# Changing an antibody Fv against a Rhizophagus ankyrin repeat protein

The target is an ankyrin repeat protein from Rhizophagus, possibly a single domain of it: MSSLTKYVRKGDLSSLRNYLTTIPIEEARKIINTPDIHGDTLIHFAARSHKKNILSFLIEDMGGNAMAVNIHGNFTL

The starting Fv, with heavy (HC) and light (LC) chains each numbered sequentially: VH: EVQLVESGGGLVQPGGSLRLSCAASGFTVSSYAMHWVRQAPGKGLEWVASINPGGGTTYYADSVKGRFTISADTSKNTAYLQMNSLRAEDTAVYYCARELKLGGGYFIGAFDYWGQGTLVTVSS VL: DIQMTQSPSSLSASVGDRVTITCRASQDTIGLKAWYQQKPGKAPKLLIYSTRFLQSGVPSRFSGSRSGTDFTLTISSLQPEDFATYYCQQKDLYTMISTFGQGTKVEIK

Co-folded model of the target and the binder:
Amino acid sequence: MSSLTKYVRKGDLSSLRNYLTTIPIEEARKIINTPDIHGDTLIHFAARSHKKNILSFLIEDMGGNAMAVNIHGNFTL
Amino acid sequence: EVQLVESGGGLVQPGGSLRLSCAASGFTVSSYAMHWVRQAPGKGLEWVASINPGGGTTYYADSVKGRFTISADTSKNTAYLQMNSLRAEDTAVYYCARELKLGGGYFIGAFDYWGQGTLVTVSS
Amino acid sequence: DIQMTQSPSSLSASVGDRVTITCRASQDTIGLKAWYQQKPGKAPKLLIYSTRFLQSGVPSRFSGSRSGTDFTLTISSLQPEDFATYYCQQKDLYTMISTFGQGTKVEIK
């Protein structure tokens, strides 16, 4: 997870796409939607980092949950 | 098995009112976002309104905002569309639809089950 | 308001042909994208959700993809039962408003 969060923070869509599209889709969606201890998913990190292309990839192409909230009650968008 | 049955359509004069019902079975209406979508004769689909799970938040197409109200009654497992100030351009088959929910309880914005529709005709 | 423009509005094709229908959003937004099939006198049927995922029971000849504000439905080998009208749809995640494209009528030669 730290490698994927790093890709999101750096805006490295190519590395993120390569990792998530080479594993089974159910595993990829689980990774995308699993919150950390603060309730943050990869989508929360992408939204906070203002990485629209990564956000579009995670939600629109991988079926990530855009409506998740973290421990502060914040939606991803 | 999931089923949605619309009722309440009919002939109504311009300026009139009509309430549509969408009786659901095989799932709890309050657990899903519910939608109304209409189709004028020979025309395409037009999204009309939605109500979020729990029944608190609603959204409307600009063409119906201020005239139509979506609601749900958990005790009857039924969604409603109250249509006021009806116009000729509101003539359509009205479908109710359920928004697809995936594992983990999150919504996808696509409509996996639809009713058969109820016809509303607004004419003098 | 976001508008969804489908192309073409209609097409004729032979059984076995590859058919592609394109839908374009009027604004660059983040939205959940779907495709529906409708036959005369019937309610629409969900084919594709979240851009590319097949709904249960939909044949694998149907697929979806996205490039920017464009997203496509492809039928890899058209079958006689695929005669229908196809609609794209998007739920915009910033406004929560859904919009359908105007439809594409597919006729079998």

All structures and binding changes here are computer predictions, not measurements.

## 1. LC T51V and LC M96Q

The mutant with LC T51V and LC M96Q is predicted to underperform the starting design. Thr51, in CDR-L2, hydrogen-bonds to the backbone of target Glu60, which valine's side chain cannot do. Met96, in CDR-L3, rests against target Met67, a greasy contact less suited to glutamine. The mutant has no reliable pose, and either change could be responsible.

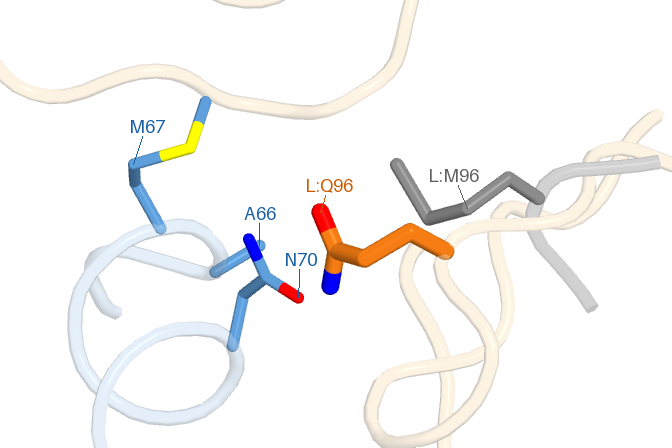
LC M96Q near target Ala66, Met67 and Asn70, with the old side chain gray, the new one orange and target residues blue. Throughout, dashed lines are the polar contacts of just the one model drawn; the discussion ignores those that don't recur across predictions.

## 2. HC Y106F and LC K33Y

Together, HC Y106F and LC K33Y seem to hurt predicted binding badly. Tyr106, in CDR-H3, lies against target Asn65, and phenylalanine keeps its ring without the hydroxyl. Lys33, in CDR-L1, forms a salt bridge with target Glu60 that neutral tyrosine cannot supply. That lost charge is a plausible cause, but the changes are untested separately and the pose is uncertain.

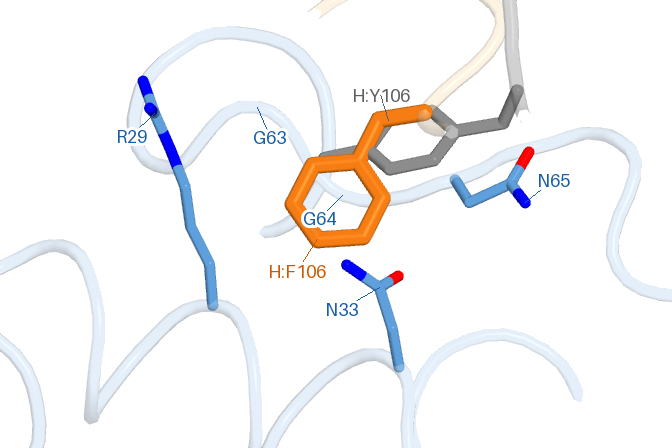
HC Y106F near target Arg29, Gly64 and Asn65.

## 3. HC L102N

Carrying HC L102N, the binder is expected to attach much less firmly. Leu102, in CDR-H3, only grazes target Arg29, and the mutant cannot be placed with confidence. So light a contact does not explain the drop; perhaps the hydrophobic leucine supports its own loop.

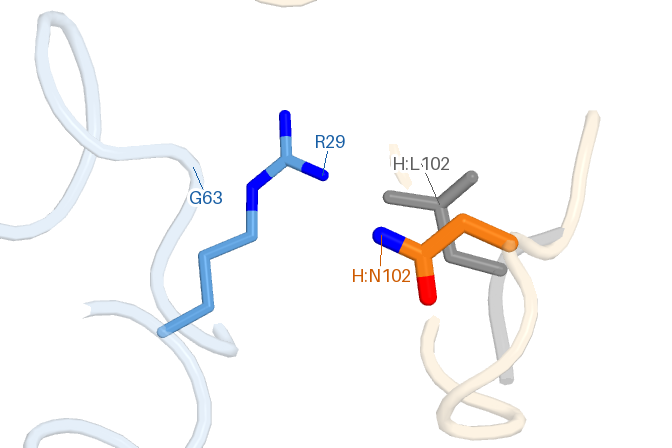
HC L102N near target Arg29 and Gly63.

## 4. LC L32I

The bottom line on LC L32I is poorer predicted binding. Leu32, in CDR-L1, just brushes target Ile59, and no dependable pose emerges with isoleucine. The contacts offer little explanation, though branching closer to the backbone may disturb the loop.

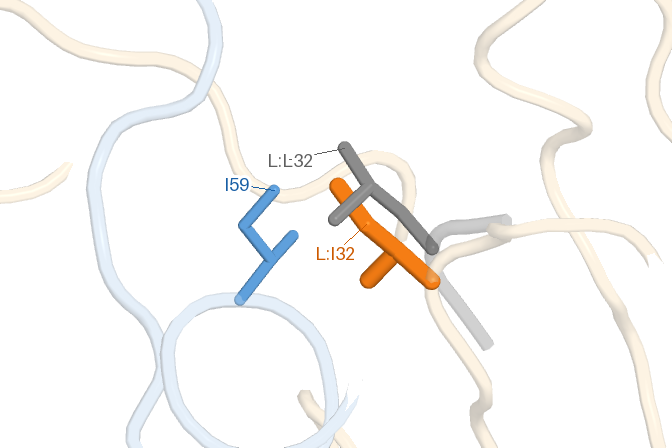
LC L32I near target Ile59.

## 5. LC D28Q and LC I30K

Once LC D28Q and LC I30K are made, the modelled binder holds the target far more loosely. In CDR-L1, Asp28 meets target Lys52 through a salt bridge and a backbone hydrogen bond, while Ile30 sits against target Lys52, Leu55, Ile59 and Glu60. The changes remove a negative charge near Lys52 and put a positive one on a partly hydrophobic patch. Either could explain the loss, and the new pose is unresolved.

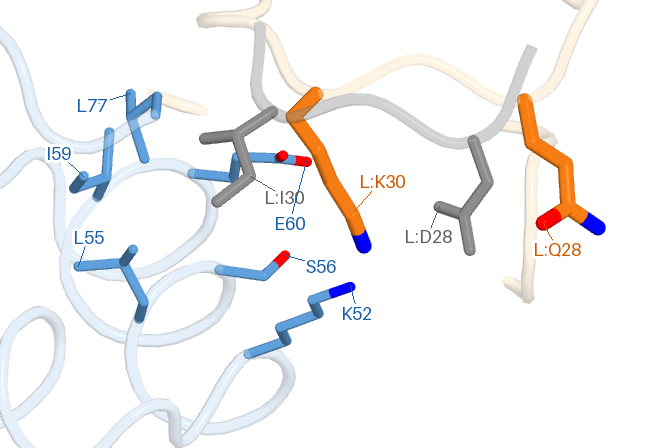
LC I30K and LC D28Q near target Lys52, Leu55, Ile59 and Glu60.

## 6. HC Y106H

With the starting design as the baseline, HC Y106H raises predicted affinity. Histidine keeps tyrosine's contact with target Asn65 and adds a hydrogen bond to the backbone of target Gly64. A smaller ring with polar nitrogens appears to suit this loop's exposed backbone. This mutant becomes the best design so far.

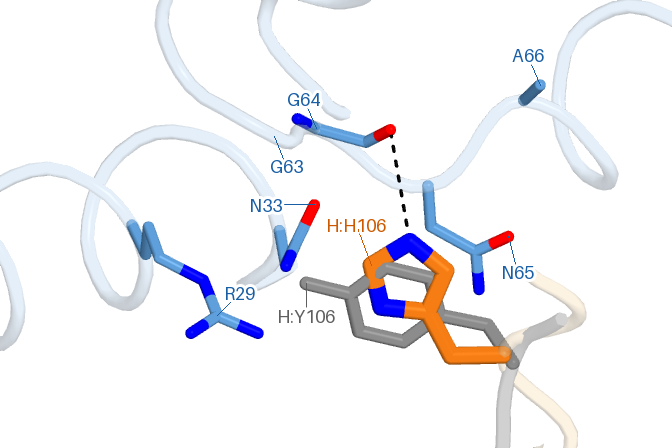
HC Y106H near target Gly63, Gly64 and Asn65.

## 7. HC F107W

The HC F107W mutant roughly matches the best design so far in predicted binding. Phe107, in CDR-H3, has no consistent target contact, whereas the larger tryptophan reaches target Met67. An added contact need not bring a gain, and Phe107 stays.

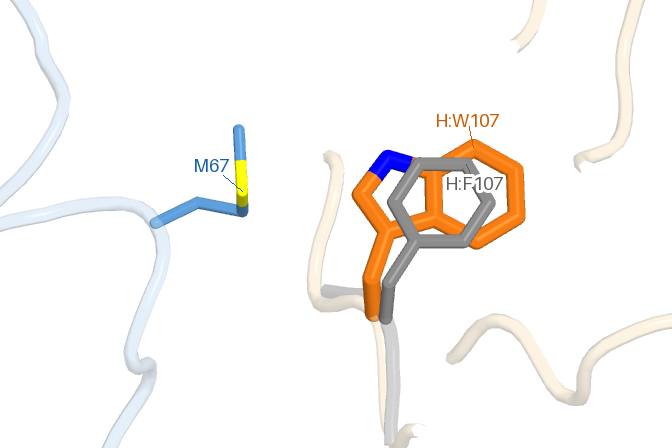
HC F107W near target Met67.

## 8. LC T29S and LC L93D

The pairing of LC T29S and LC L93D seems very damaging to predicted binding. Thr29, in CDR-L1, only skims target Lys52 and Glu60. Leu93, in CDR-L3, nestles against target Ala66 and Phe75, where a charged aspartate would shed water without finding a partner. That makes L93D a natural suspect, but the pose is unreliable and T29S may contribute.

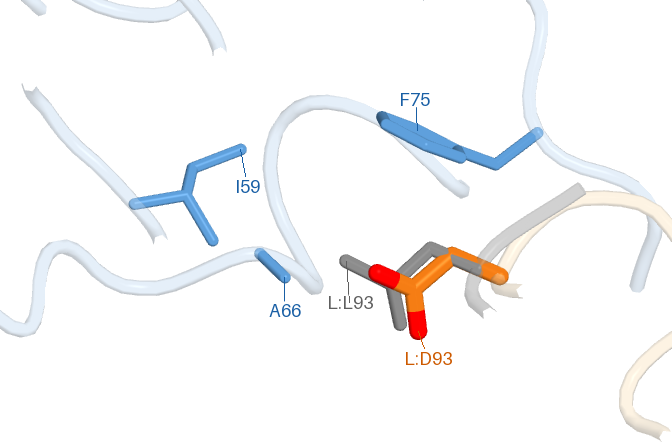
LC L93D near target Ile59, Ala66 and Phe75, with the mutant laid onto the earlier design's pose.

## 9. HC T57F

With HC T57F, the binder is predicted to attach far less firmly. Thr57, in CDR-H2, makes no lasting target contact, and the phenylalanine mutant finds no convincing pose. The contacts leave this result unexplained.

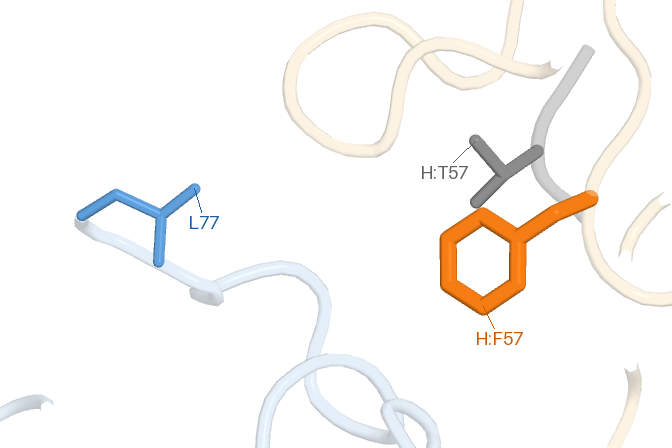
HC T57F near target Leu77.

## 10. LC I30M and LC S50N

For LC I30M with LC S50N, the net result is poorer predicted binding. Methionine keeps Ile30's contacts with target Leu55, Ile59, Glu60 and Phe75, trading Lys52 for Ser56. In CDR-L2, Ser50 hardly reaches target Glu60 and Gly63, while asparagine hydrogen-bonds to the backbone of target Ile59 and Glu60.

Elsewhere, LC Arg52 loses its bond to the backbone of target Asp61, and framework LC Arg66 stops packing against Glu60. These losses may outweigh the new bonds, so neither change is kept.

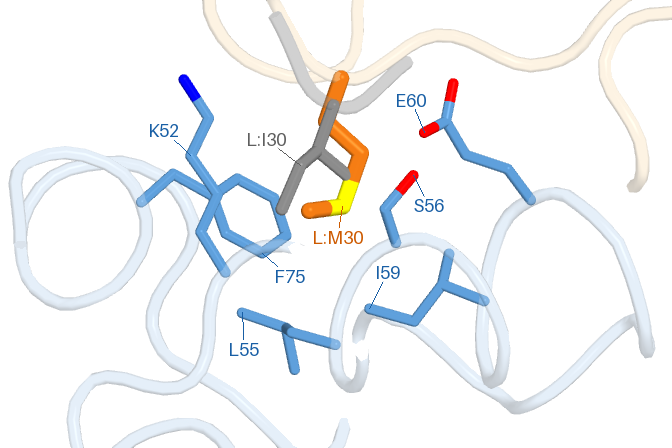
LC I30M near target Leu55, Ser56, Ile59 and Phe75.

## 11. LC L93W

Once LC L93W is introduced, the binder is computed to hold the target more loosely. Tryptophan keeps leucine's contact with target Ala66 but exchanges Phe75 for Ile59. HC Phe107 now reaches target Met67, while LC Ile30 and LC Arg66 both lose packing against target Glu60. The bulky ring may shift the light chain, suggesting that fit matters here as well as hydrophobicity.

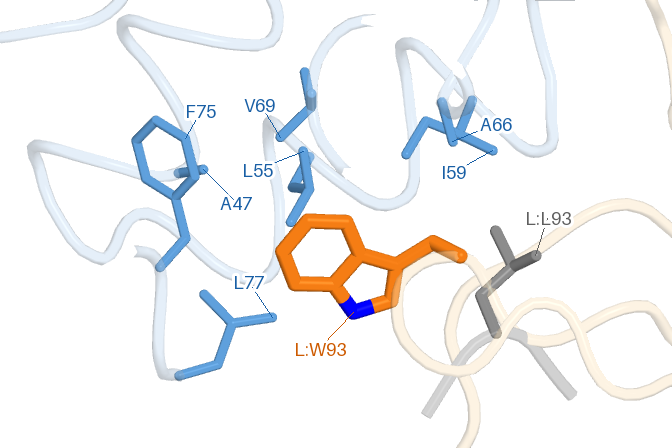
LC L93W near target Ile59, Ala66 and Phe75.

## 12. HC F107W and LC T29P

Relative to the best design so far, HC F107W with LC T29P sharply lowers predicted affinity. Phe107 has no steady target partner, Thr29 only skims target Lys52 and Glu60, and the mutant has no trustworthy pose. Since F107W alone is neutral, suspicion falls on T29P or the combination. Proline restricts the backbone and could distort CDR-L1.

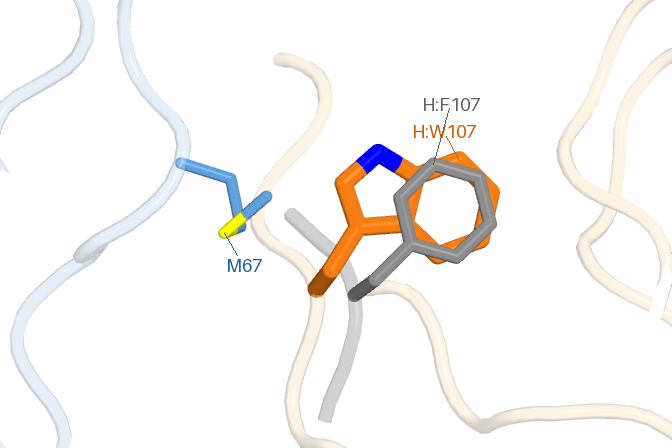
HC F107W near target Met67.

## 13. LC G31S and LC S50N

The mutant with LC G31S and LC S50N is predicted to outperform the best design so far. Gly31, in CDR-L1, bonds to target Glu60 in the starting design but by now only grazes it; serine restores that hydrogen bond through its own backbone. Asn50 settles against target Gly63, which Ser50 scarcely touches.

These gains apparently outweigh three losses: LC Asp28's backbone bond and LC Ile30's packing with target Lys52, and LC Arg52's bond to the backbone of target Asp61. S50N also appears in the weaker mutant 10, so its partner seems to matter, but neither change is tested alone. Both carry forward.

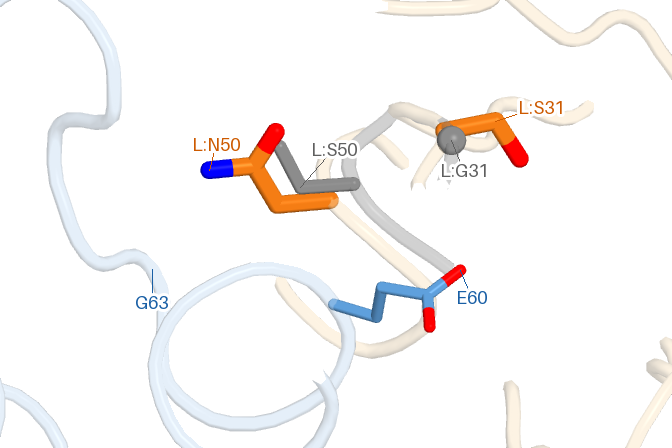
LC S50N and LC G31S near target Glu60 and Gly63.

## 14. HC P53V and LC M96R

Combining HC P53V and LC M96R seems to hurt predicted binding. Neither proline nor valine at position 53, in CDR-H2, steadily contacts the target, and Arg96, like Met96 at this stage, only brushes target Met67.

Elsewhere, HC His106, LC Asp28 and LC Asn50 gain hydrogen bonds to target Gly63, Lys52 and Ile59, respectively. However, LC Asn50 loses its packing on Gly63, and LC Phe53 comes away from target Met62 and Gly63. Close fit against this loop may matter more than extra bonds.

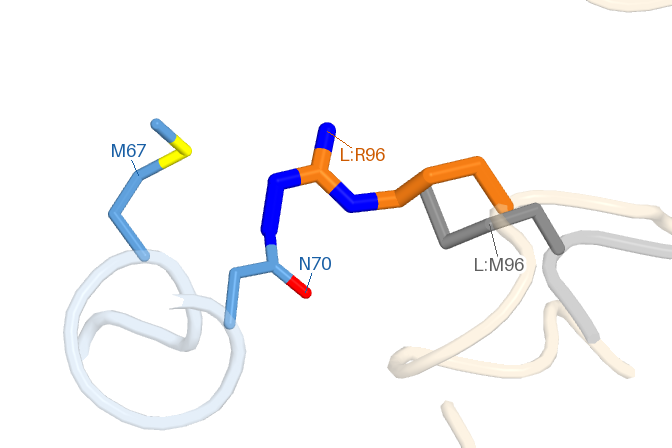
LC M96R near target Met67 and Asn70.

## 15. LC R52Q

Carrying LC R52Q, the binder is expected to attach more firmly. Arg52, in CDR-L2, now just rests against target Ile25 and Asp61, whereas glutamine recovers the hydrogen bond to Asp61's backbone. Arginine forms no salt bridge here despite the nearby acid, so a shorter, neutral amide may fit better. This mutant is now the best design so far.

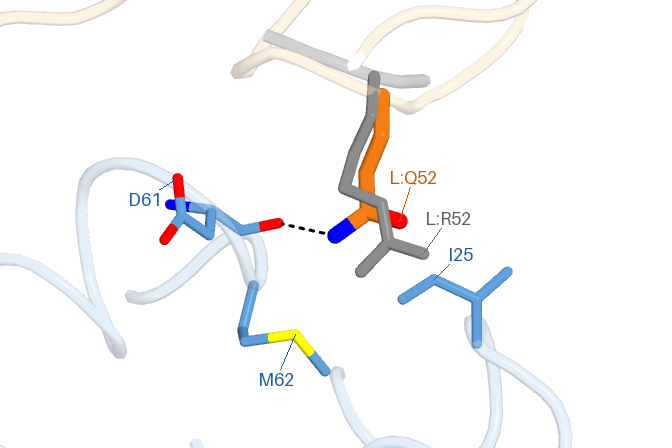
LC R52Q near target Ile25, Asp61 and Met62.

## 16. HC L102D

The bottom line on HC L102D is much poorer predicted binding. Like leucine, aspartate only grazes target Arg29 and forms no salt bridge, although HC His106 gains a hydrogen bond to target Asn65. The contacts do not account for the loss. Since asparagine also fares badly here, leucine's size or hydrophobicity may support CDR-H3.

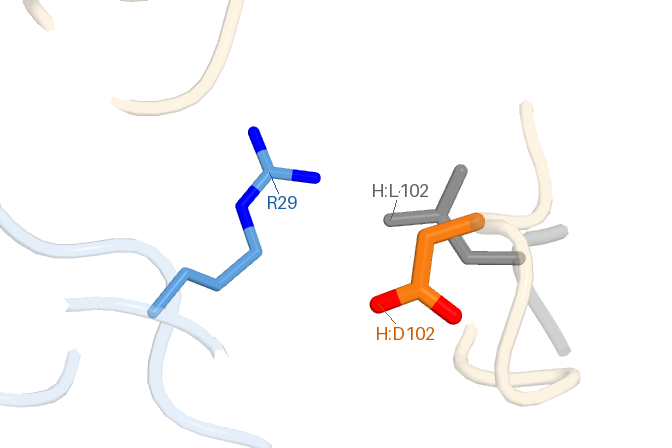
HC L102D near target Arg29.

## What this target wants from a binder

The best design overall is mutant 15, carrying HC Y106H and LC G31S, S50N and R52Q. It is predicted to bind far better than the start, with moderate confidence in its interface.

Its sequence is: VH: EVQLVESGGGLVQPGGSLRLSCAASGFTVSSYAMHWVRQAPGKGLEWVASINPGGGTTYYADSVKGRFTISADTSKNTAYLQMNSLRAEDTAVYYCARELKLGGGHFIGAFDYWGQGTLVTVSS VL: DIQMTQSPSSLSASVGDRVTITCRASQDTISLKAWYQQKPGKAPKLLIYNTQFLQSGVPSRFSGSRSGTDFTLTISSLQPEDFATYYCQQKDLYTMISTFGQGTKVEIK

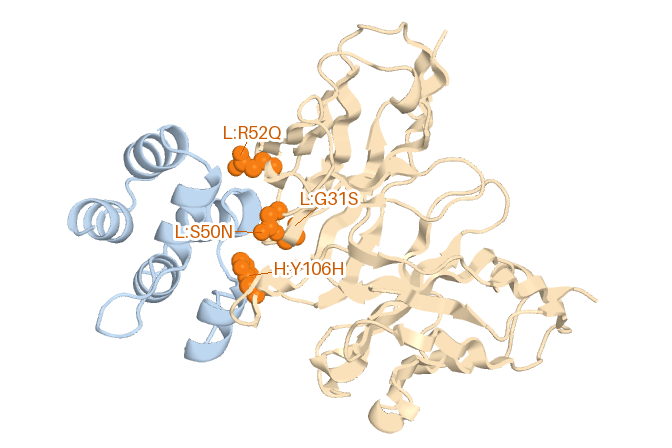
The final complex, with the target pale blue, the binder pale orange and side chains that differ from the start as orange spheres.

The predictions favor a light chain gathered around target Glu60 and Asp61. Positive side chains serve at LC Lys33, which pairs with Glu60, and LC Arg66, which pairs with both. Neutral polar residues supply hydrogen bonds: LC Ser31 to Glu60, LC Thr51 and Gln52 to the backbone of Glu60 and Asp61, and LC Tyr49 to target Arg29.

On either side, the models favor well-fitted hydrophobic groups, with LC Ile30 against target Leu55 and Ile59, and LC Phe53 against target Ile25, Arg29, Met62 and Gly63. Compact polar side chains suit the target loop, with LC Asn50 on Gly63 and HC His106 on Asn65, although the histidine's bond to Gly64 does not persist in the final model.

The predictions argue against short polar residues at HC Leu102, tryptophan at LC Leu93, isoleucine at LC Leu32 and phenylalanine at HC Thr57. Paired changes also warn, less conclusively, against charge at LC Ile30 or Leu93, proline at LC Thr29 and removing LC Lys33. Above all, they favor keeping the fit around target Glu60 through Gly63 over collecting new contacts.